Biochemist: The target is a DUF2007 domain-containing protein from Gammaproteobacteria: MKPVYHPQNTIEAHLIRGMLAQQGIECVIQGEYLQGGLGELPMAGTLAVLVSENTFDSAREIIASYEQSLLA

The starting antibody Fv, numbered sequentially along each chain, is: VH: QVQLVESGPALVKPTQTLTLTCSFSGFSLTTGGYLDSWIRQPPGKALEWLALIHVLFVKHYSSSLKTRLTISKDTSKSQVVLTMTNMDPVDTATYYCARMDIRLSGNEEGSTLWGRGTLVTVSS VL: QPVLTQPPSASGTPGQRVTISCSGSSSNDGIHDVSWYQQVPGTAPKLLIYGKNNRPSGVPDRFSGSKSATSASLAISGLQSEDEADYYCAAWDVSEDLIGVFGGGTKLTVL

The predicted pose of the binder on its target:
Amino acid sequence: MKPVYHPQNTIEAHLIRGMLAQQGIECVIQGEYLQGGLGELPMAGTLAVLVSENTFDSAREIIASYEQSLLA
Amino acid sequence: QVQLVESGPALVKPTQTLTLTCSFSGFSLTTGGYLDSWIRQPPGKALEWLALIHVLFVKHYSSSLKTRLTISKDTSKSQVVLTMTNMDPVDTATYYCARMDIRLSGNEEGSTLWGRGTLVTVSS
Amino acid sequence: QPVLTQPPSASGTPGQRVTISCSGSSSNDGIHDVSWYQQVPGTAPKLLIYGKNNRPSGVPDRFSGSKSATSASLAISGLQSEDEADYYCAAWDVSEDLIGVFGGGTKLTVL
Repeated sequence: MKPVYHPQNTIEAHLIRGMLAQQGIECVIQGEYLQGGLGELPMAGTLAVLVSENTFDSAREIIASYEQSLLA
Repeated sequence: QVQLVESGPALVKPTQTLTLTCSFSGFSLTTGGYLDSWIRQPPGKALEWLALIHVLFVKHYSSSLKTRLTISKDTSKSQVVLTMTNMDPVDTATYYCARMDIRLSGNEEGSTLWGRGTLVTVSS
Repeated sequence: QPVLTQPPSASGTPGQRVTISCSGSSSNDGIHDVSWYQQVPGTAPKLLIYGKNNRPSGVPDRFSGSKSATSASLAISGLQSEDEADYYCAAWDVSEDLIGVFGGGTKLTVL
């Protein structure tokens, strides 16, 4: 799984997920918490959209189109 | 300046299909920084969110109404359209379109804008 | 089905501070980005508070918001007669899709 985008908020993350899903690309929205091997508390606040390596290039094309639309 | 205006008002008979158009003026529908939504409010009752659409055609619908709703966007006409099938008297409400900044970065007209609302009455 | 619960009414006299609560139900695991809207009867809703405690340009600083894990509050200090309106909390449910949710609304009366 590789990160393809770092959304500013959860709304943007779920819009990206919708854009990827329209093309049959599954993703995972990773955020808020990580549990370390020492039982440490999860890290908070960082969102990432992750896709498989097989779909990374296709996902990046879709996200590039979205990023261009923000410049309009 | 920037405005959203719903079509109507409308009088619809039970079982008929409602089509509402939100017309935008004062800015383009091609930017990807916004969501466009429909919300309704029955007389004397709470606001109810219905649907959203993004310029790259991501769409989401109210889970209770999703089989009855279709949202679409025509950027060449500066319009967002809502279609709702099988209308019933309980669907009588004021219907609003709204535009929302996805990143909540602006503090002016671009943060969230609402149309004036349009009354839809469903009656025999 | 996500539910945001508000008291149906609230009241105060001019100059007082009033708070309006917004609390989640047991289905609120995916609720995000609470905001507050003011609706004067016969008009469209107007955004008052978004995010944790951000005010759009033109909203007086006597309106403020606070938030905990499953609840939010709108506070109005220095209550004025023009504050008499309906107030709605709103949020996004992202548990499966991206779905907007409104609270039931609170009718504020200025006595």

Structural biologist: All the structures and outcomes here come from a prediction model's assessment of the interface, not from measurement.

Biochemist: What does heavy-chain T30V do?

Structural biologist: It ranks about the same, so the starting design remains the current lead. In CDR-H1, Thr30 only grazes the target's Ser69 and Ala72, and valine grazes just Ala72. The hydroxyl seems to matter little this far out.

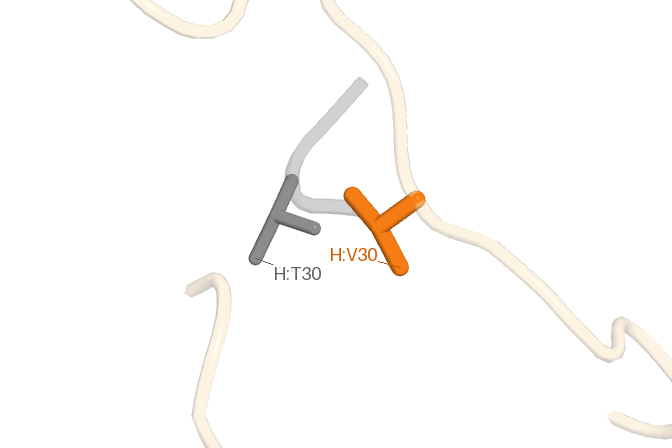
Heavy-chain T30V, with the old binder laid onto the new pose and no target residue near enough to draw; close-ups show old side chains in gray, new ones in orange and target residues in blue. Only one of the repeated predictions is pictured each time, with dashes for its possible hydrogen bonds; the text counts only contacts that most of the models share.

Biochemist: And heavy-chain G32Y/L56V?

Structural biologist: That mutant ranks worse. Gly32 in CDR-H1 makes a backbone-to-backbone hydrogen bond with the target's Ser69; tyrosine loses it and lies against Tyr66 and Ser69 instead. In CDR-H2, Leu56 packs on the target's Met19 and Tyr66, while the shorter valine reaches only Met19, though the backbone bond to Gln22 survives. Either edit could be responsible.

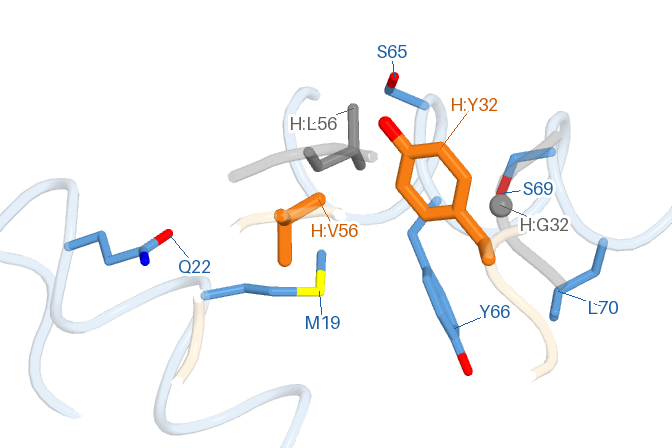
Heavy-chain G32Y/L56V with the target's Met19, Gln22, Ser65, Tyr66, Ser69 and Leu70.

Biochemist: How about heavy-chain F57Y with light-chain E96P?

Structural biologist: The ranking hardly moves. Either ring at heavy-chain 57 just brushes the target's Gln22, and light-chain 96, in CDR-L3, has no lasting contact as glutamate or proline.

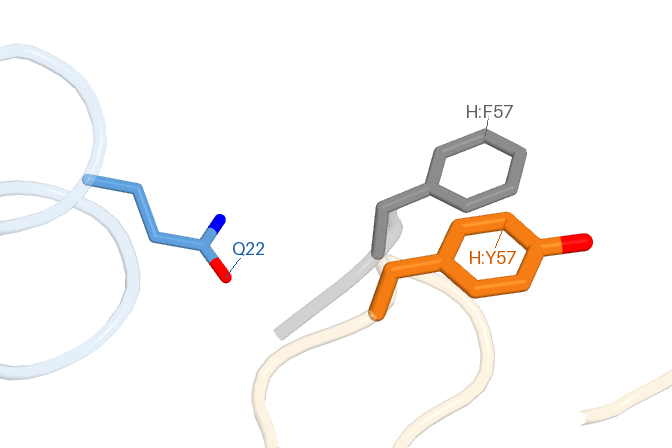
Heavy-chain F57Y beside the target's Gln22.

Biochemist: What happens with heavy-chain G32D/V58Y?

Structural biologist: It is less likely to bind, by the model. Aspartate keeps the backbone bond to the target's Ser69. Val58 in CDR-H2 rests on Leu15, Gly18 and Met19 of a target helix, and its backbone bonds to Gln22. Tyrosine covers that patch too, but heavy-chain 56 and 58 both lose their bonds to Gln22. The ring may crowd the loop, though its effect cannot be separated from the aspartate's.

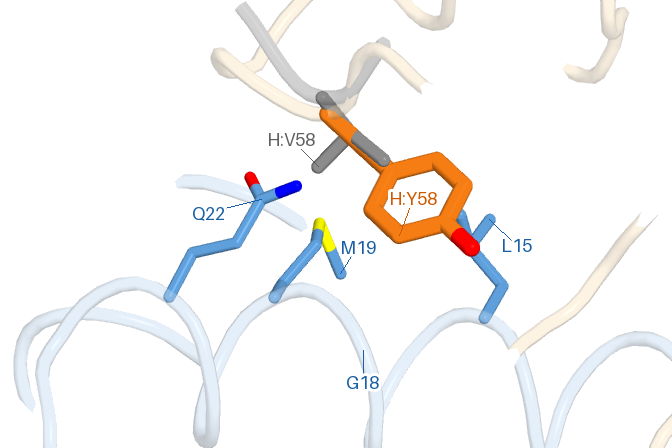
Heavy-chain V58Y with the target's Leu15, Gly18, Met19 and Gln22.

Biochemist: And heavy-chain G32L/V58T?

Structural biologist: This one ranks far worse. Leucine gives up the bond to the target's Ser69 and merely skims Leu70. Threonine, valine's polar lookalike, retains the target's Gly18 and Met19 but loses Leu15 and the Gln22 bond. Heavy-chain His54 also comes off Leu15, so both loops seem less well seated.

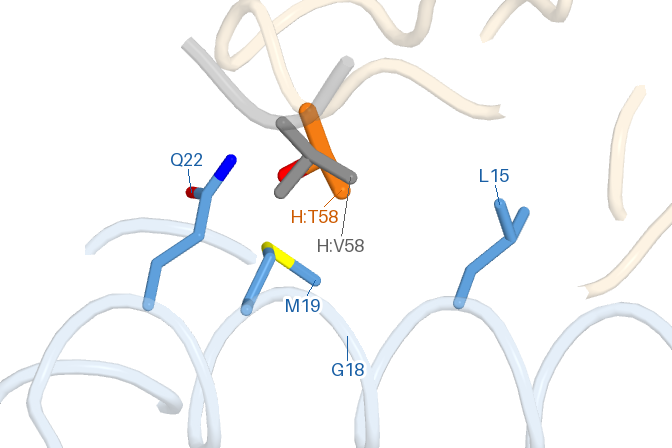
Heavy-chain V58T with the target's Leu15, Gly18, Met19 and Gln22.

Biochemist: What about heavy-chain G32S by itself?

Structural biologist: It ranks worse. Serine keeps the backbone bond to the target's Ser69, packs on Tyr66 and Ser69, and adds a hydrogen bond to the backbone of Leu70, so the contacts don't explain the drop. Perhaps the loop needs glycine's compactness, or a backbone shape that glycine adopts more easily.

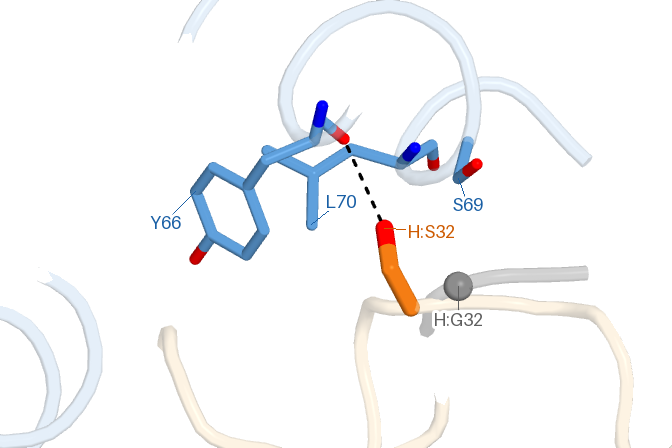
Heavy-chain G32S with the target's Tyr66, Ser69 and Leu70.

Biochemist: And heavy-chain G32E?

Structural biologist: By the model, it is far less likely to bind. The complex is too uncertain to say what replaces glycine's bond to the target's Ser69. A long, charged side chain may be hard to accommodate so close to that helix.

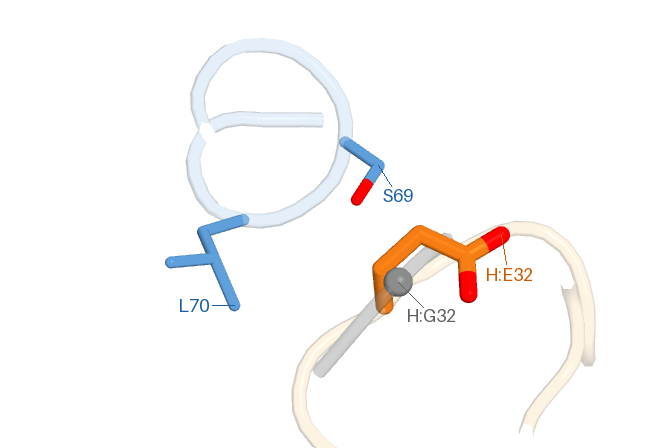
Heavy-chain G32E with the target's Ser69 and Leu70.

Biochemist: How does heavy-chain G32N with light-chain L98P fare?

Structural biologist: Worse than the current lead. Asparagine packs on the target's Tyr66 and Ser69 and hydrogen-bonds to Ser69, but the backbone-to-backbone bond goes. In CDR-L3, Leu98 covers the target's hydrophobic Ile11 and Leu15, whereas proline meets only His14. Heavy-chain Leu56 also leaves the target's Tyr66. Both edits could contribute.

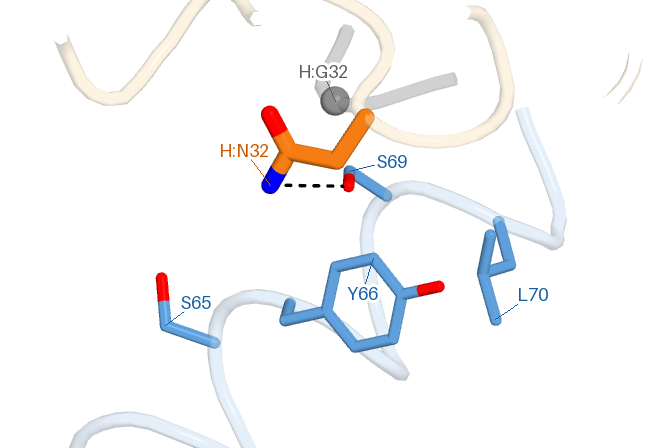
Heavy-chain G32N with the target's Ser65, Tyr66, Ser69 and Leu70.

Biochemist: What about heavy-chain G32I with light-chain V94Q?

Structural biologist: The pair ranks far worse. Val94 in CDR-L3 normally sits against the target's Thr10 and His14, but the mutant has no reliable pose from which to read new contacts. Replacing the glycine is already costly on its own, so glutamine's share is unknown.

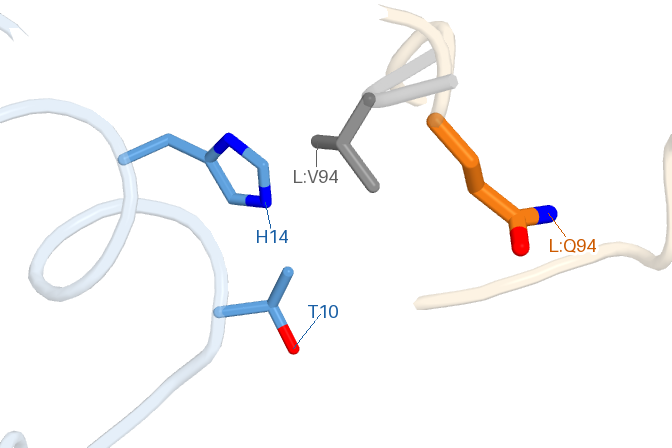
Light-chain V94Q laid onto the earlier design's pose, with the target's Thr10 and His14.

Biochemist: And heavy-chain L56M/F57W?

Structural biologist: It is more likely to bind, by the model, and becomes the current lead. Methionine preserves leucine's packing on the target's Met19 and Tyr66 and the backbone bond to Gln22, and also reaches Ser65. A longer, flexible hydrophobic side chain plausibly suits a site spanning two helices. Tryptophan, like phenylalanine, only brushes Gln22. The contacts point to methionine, but the edits come together.

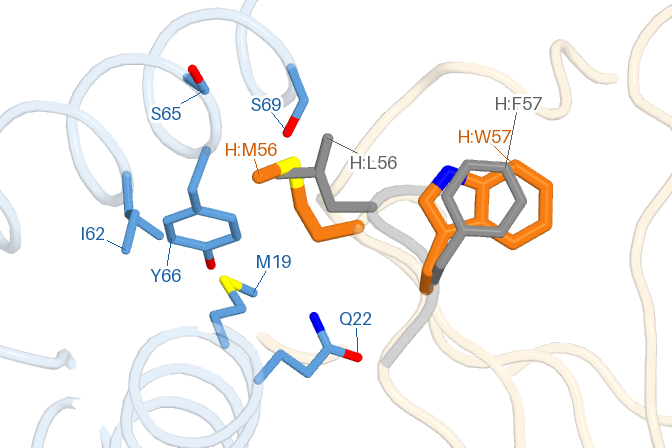
Heavy-chain L56M/F57W with the target's Met19, Gln22, Ile62, Ser65, Tyr66 and Ser69.

Biochemist: What does heavy-chain G32T/V58L do on that background?

Structural biologist: It ranks worse. Threonine keeps the Ser69 bond and adds others to the backbone of the target's Tyr66 and Leu70, so once more extra bonds at 32 come with a drop. Leucine packs on the target's Leu15, Gly18 and Gln22 but loses Met19 and the Gln22 backbone bond, while heavy-chain Met56 slips off Ser65.

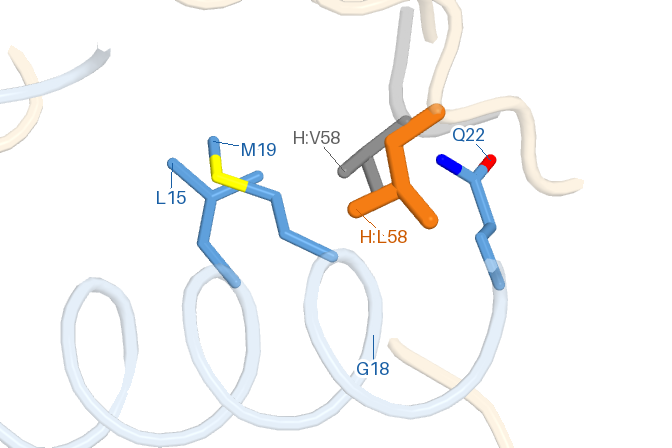
Heavy-chain V58L with the target's Leu15, Gly18, Met19 and Gln22.

Biochemist: And heavy-chain I102E with light-chain L98P?

Structural biologist: The model makes that mutant less likely to bind. Ile102 in CDR-H3 packs on the target's Glu12 and Leu15, with a backbone bond to Asn9. Glutamate keeps that bond and gains one to Tyr66, but brings negative charge close to Glu12. The light-chain proline again trades the target's Ile11 and Leu15 for His14. Repulsion and lost hydrophobic cover are both plausible causes.

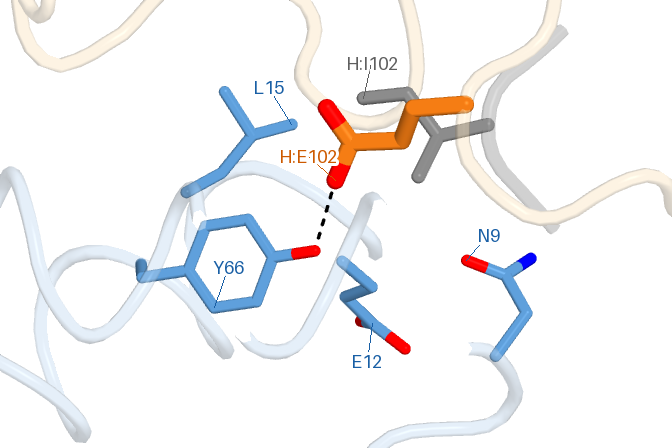
Heavy-chain I102E with the target's Asn9, Glu12, Leu15 and Tyr66.

Biochemist: What about heavy-chain W57D?

Structural biologist: It ranks better and takes over as the current lead, keeping Met56. Aspartate has only the same glancing contact with the target's Gln22, so contacts offer no explanation. A small, charged residue may suit a largely exposed position better than an aromatic ring does.

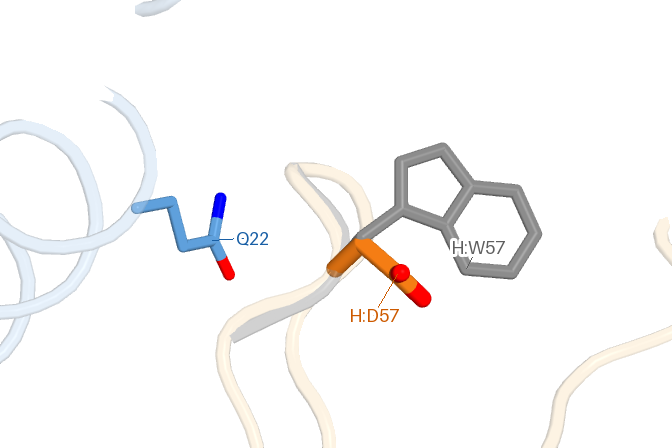
Heavy-chain W57D beside the target's Gln22.

Biochemist: How does light-chain N28T/D29L compare?

Structural biologist: It ranks level with the current lead. Both original CDR-L1 residues graze the target's Gly37; threonine has no stable contact and leucine skims Gly36. Light-chain Ile31 gains packing on the target's Thr10 and Tyr33, while light-chain Val94 loses Thr10 and Leu98 loses Ile11. Such exchanges may cancel out.

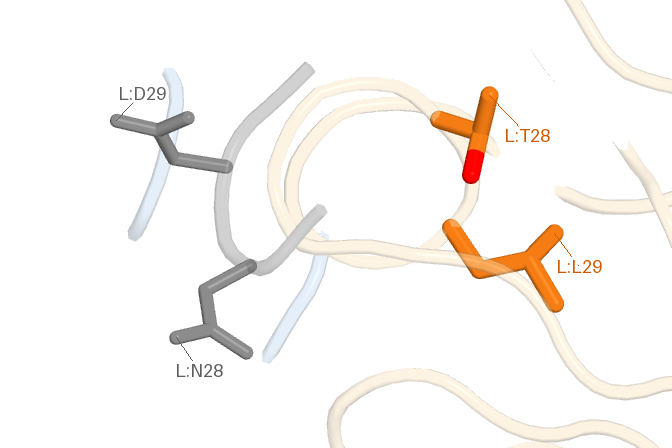
Light-chain N28T/D29L, with the old binder laid onto the new pose and no target residue near enough to draw.

Biochemist: And heavy-chain L104G with light-chain D29I?

Structural biologist: This mutant is more likely to bind, by the model, and is now the current lead. Leu104 in CDR-H3 has no persistent contact, glycine just grazes the target's Gln8, and the isoleucine loses aspartate's faint touch on Gly37. The pose shifts, however: heavy-chain Arg103 and Glu109 gain hydrogen bonds to the target's Tyr5 and Gln8, respectively, while some packing goes, including heavy-chain His54 on the target's Met19. Glycine may let CDR-H3 settle differently, but neither edit appears alone.

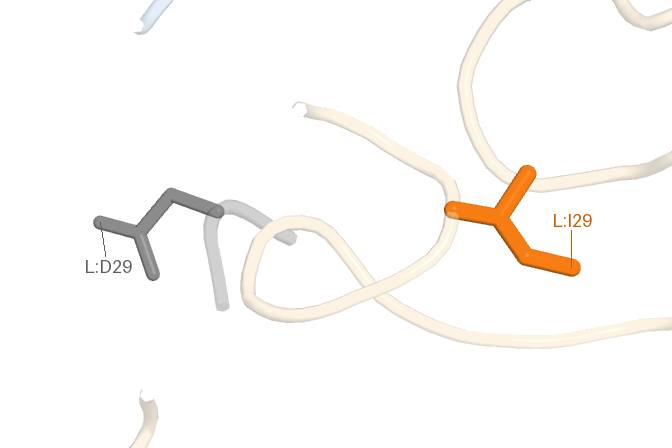
Light-chain D29I, with the old binder laid onto the new pose and no target residue near enough to draw.

Biochemist: What happens with heavy-chain G33Y/V58W?

Structural biologist: It ranks worse. Tyrosine packs on the target's Leu70, which Gly33 hardly reaches, and tryptophan adds Leu15 to the Gly18 and Met19 that valine now covers. Yet light-chain Leu98 loses the target's His14 and Leu15, and heavy-chain Glu109 stops packing on Gln8. The added bulk may displace useful contacts elsewhere.

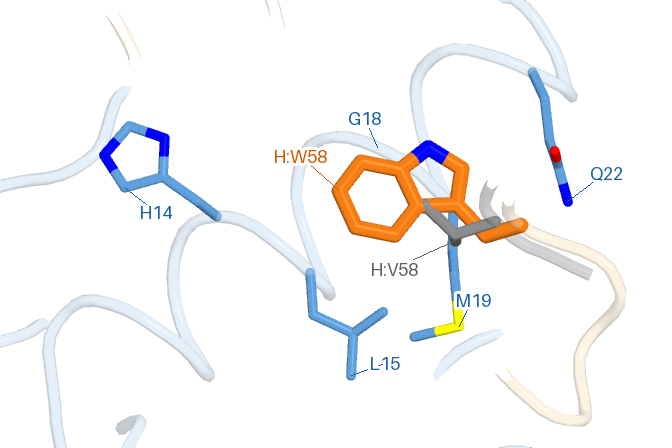
Heavy-chain V58W with the target's His14, Leu15, Gly18, Met19 and Gln22.

Biochemist: And heavy-chain T31Y/E109M?

Structural biologist: It is about as likely to bind as the current lead, by the model. Tyrosine turns threonine's light touch into packing on the target's Leu70 and Ala72. Methionine forfeits glutamate's hydrogen bonds and packing with the target's Gln8 and Asn9, and heavy-chain Arg103 loses its bond to Tyr5. Gains may offset losses, or those bonds may count for little.

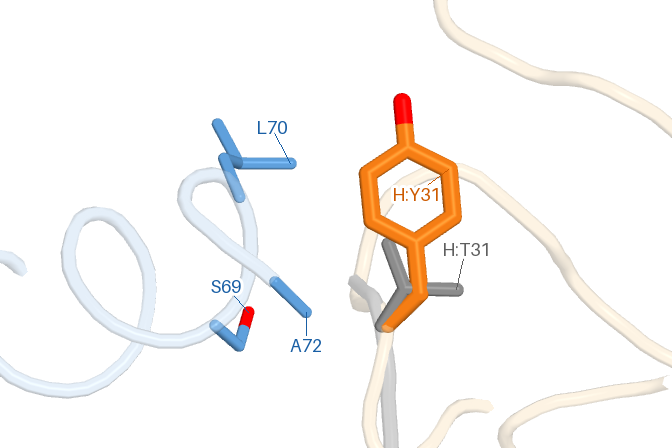
Heavy-chain T31Y with the target's Ser69, Leu70 and Ala72.

Biochemist: What about heavy-chain T30S?

Structural biologist: The ranking is essentially unchanged, and the current lead stays. Serine skims the target's Leu70 and Leu71 as well as the Ser69 and Ala72 that threonine grazes, while CDR-H3 exchanges a little packing for a backbone bond to the target's Gln8. As with valine, this peripheral position seems tolerant.

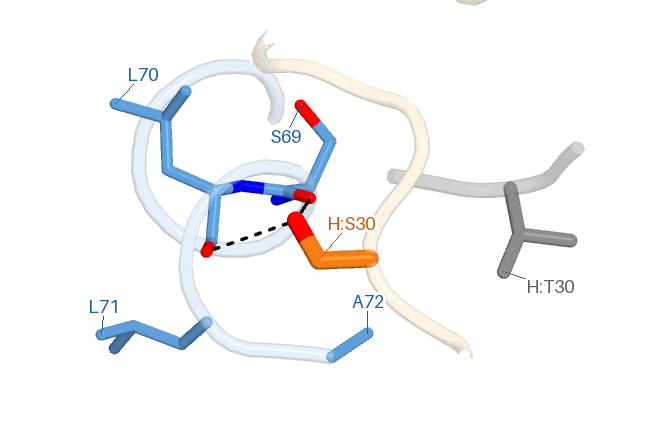
Heavy-chain T30S, with the old binder laid onto the new pose, beside the target's Ser69, Leu70, Leu71 and Ala72.

Biochemist: Which design is best overall?

Structural biologist: The one carrying heavy-chain L56M/F57D/L104G and light-chain D29I. It ranks far better than the start, with a confidently predicted interface. Its sequence is: VH: QVQLVESGPALVKPTQTLTLTCSFSGFSLTTGGYLDSWIRQPPGKALEWLALIHVMDVKHYSSSLKTRLTISKDTSKSQVVLTMTNMDPVDTATYYCARMDIRGSGNEEGSTLWGRGTLVTVSS VL: QPVLTQPPSASGTPGQRVTISCSGSSSNIGIHDVSWYQQVPGTAPKLLIYGKNNRPSGVPDRFSGSKSATSASLAISGLQSEDEADYYCAAWDVSEDLIGVFGGGTKLTVL

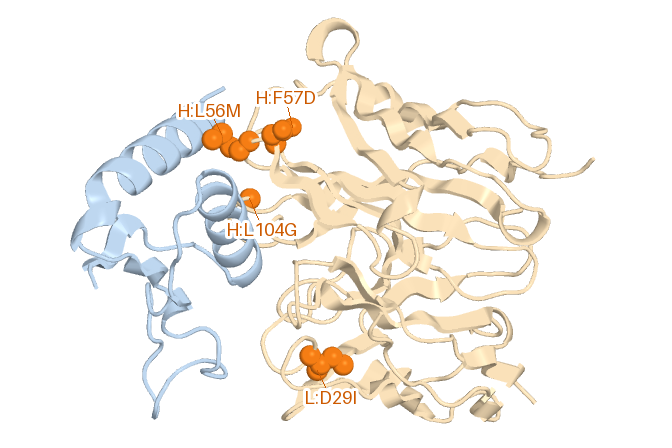
The whole final complex, target in pale blue and binder in pale orange, with side chains that differ from the start as orange spheres.

Biochemist: So what does this target want from a binder?

Structural biologist: The predictions favor mostly hydrophobic cover along the target helix bearing Ile11, His14, Leu15 and Met19, and across to Tyr66. Heavy-chain His54, Met56, Val58, Met100 and Ile102 provide it, with light-chain Trp92, Val94 and Leu98. Methionine appears well suited to heavy-chain 56, and compact valine to 58.

Polar contacts surround that patch. Heavy-chain Gly32 bonds to the backbone of the target's Ser69, and heavy-chain Arg103 forms a salt bridge with the target's Glu12. CDR-H3 also bonds to the target's Tyr5, Gln8 and Asn9, and light-chain Ile31 and His32 to its Thr10. Residues with little contact matter too: the model prefers aspartate to tryptophan at heavy-chain 57, and favors heavy-chain Gly104 together with light-chain Ile29.

The clearest thing to avoid is replacing heavy-chain Gly32, since every mutant that does so ranks worse, even with added hydrogen bonds. On weaker evidence, from paired edits, the predictions also disfavor larger or polar residues at heavy-chain 58, shortening heavy-chain 56 to valine, proline at light-chain 98, and negative charge beside the target's Glu12.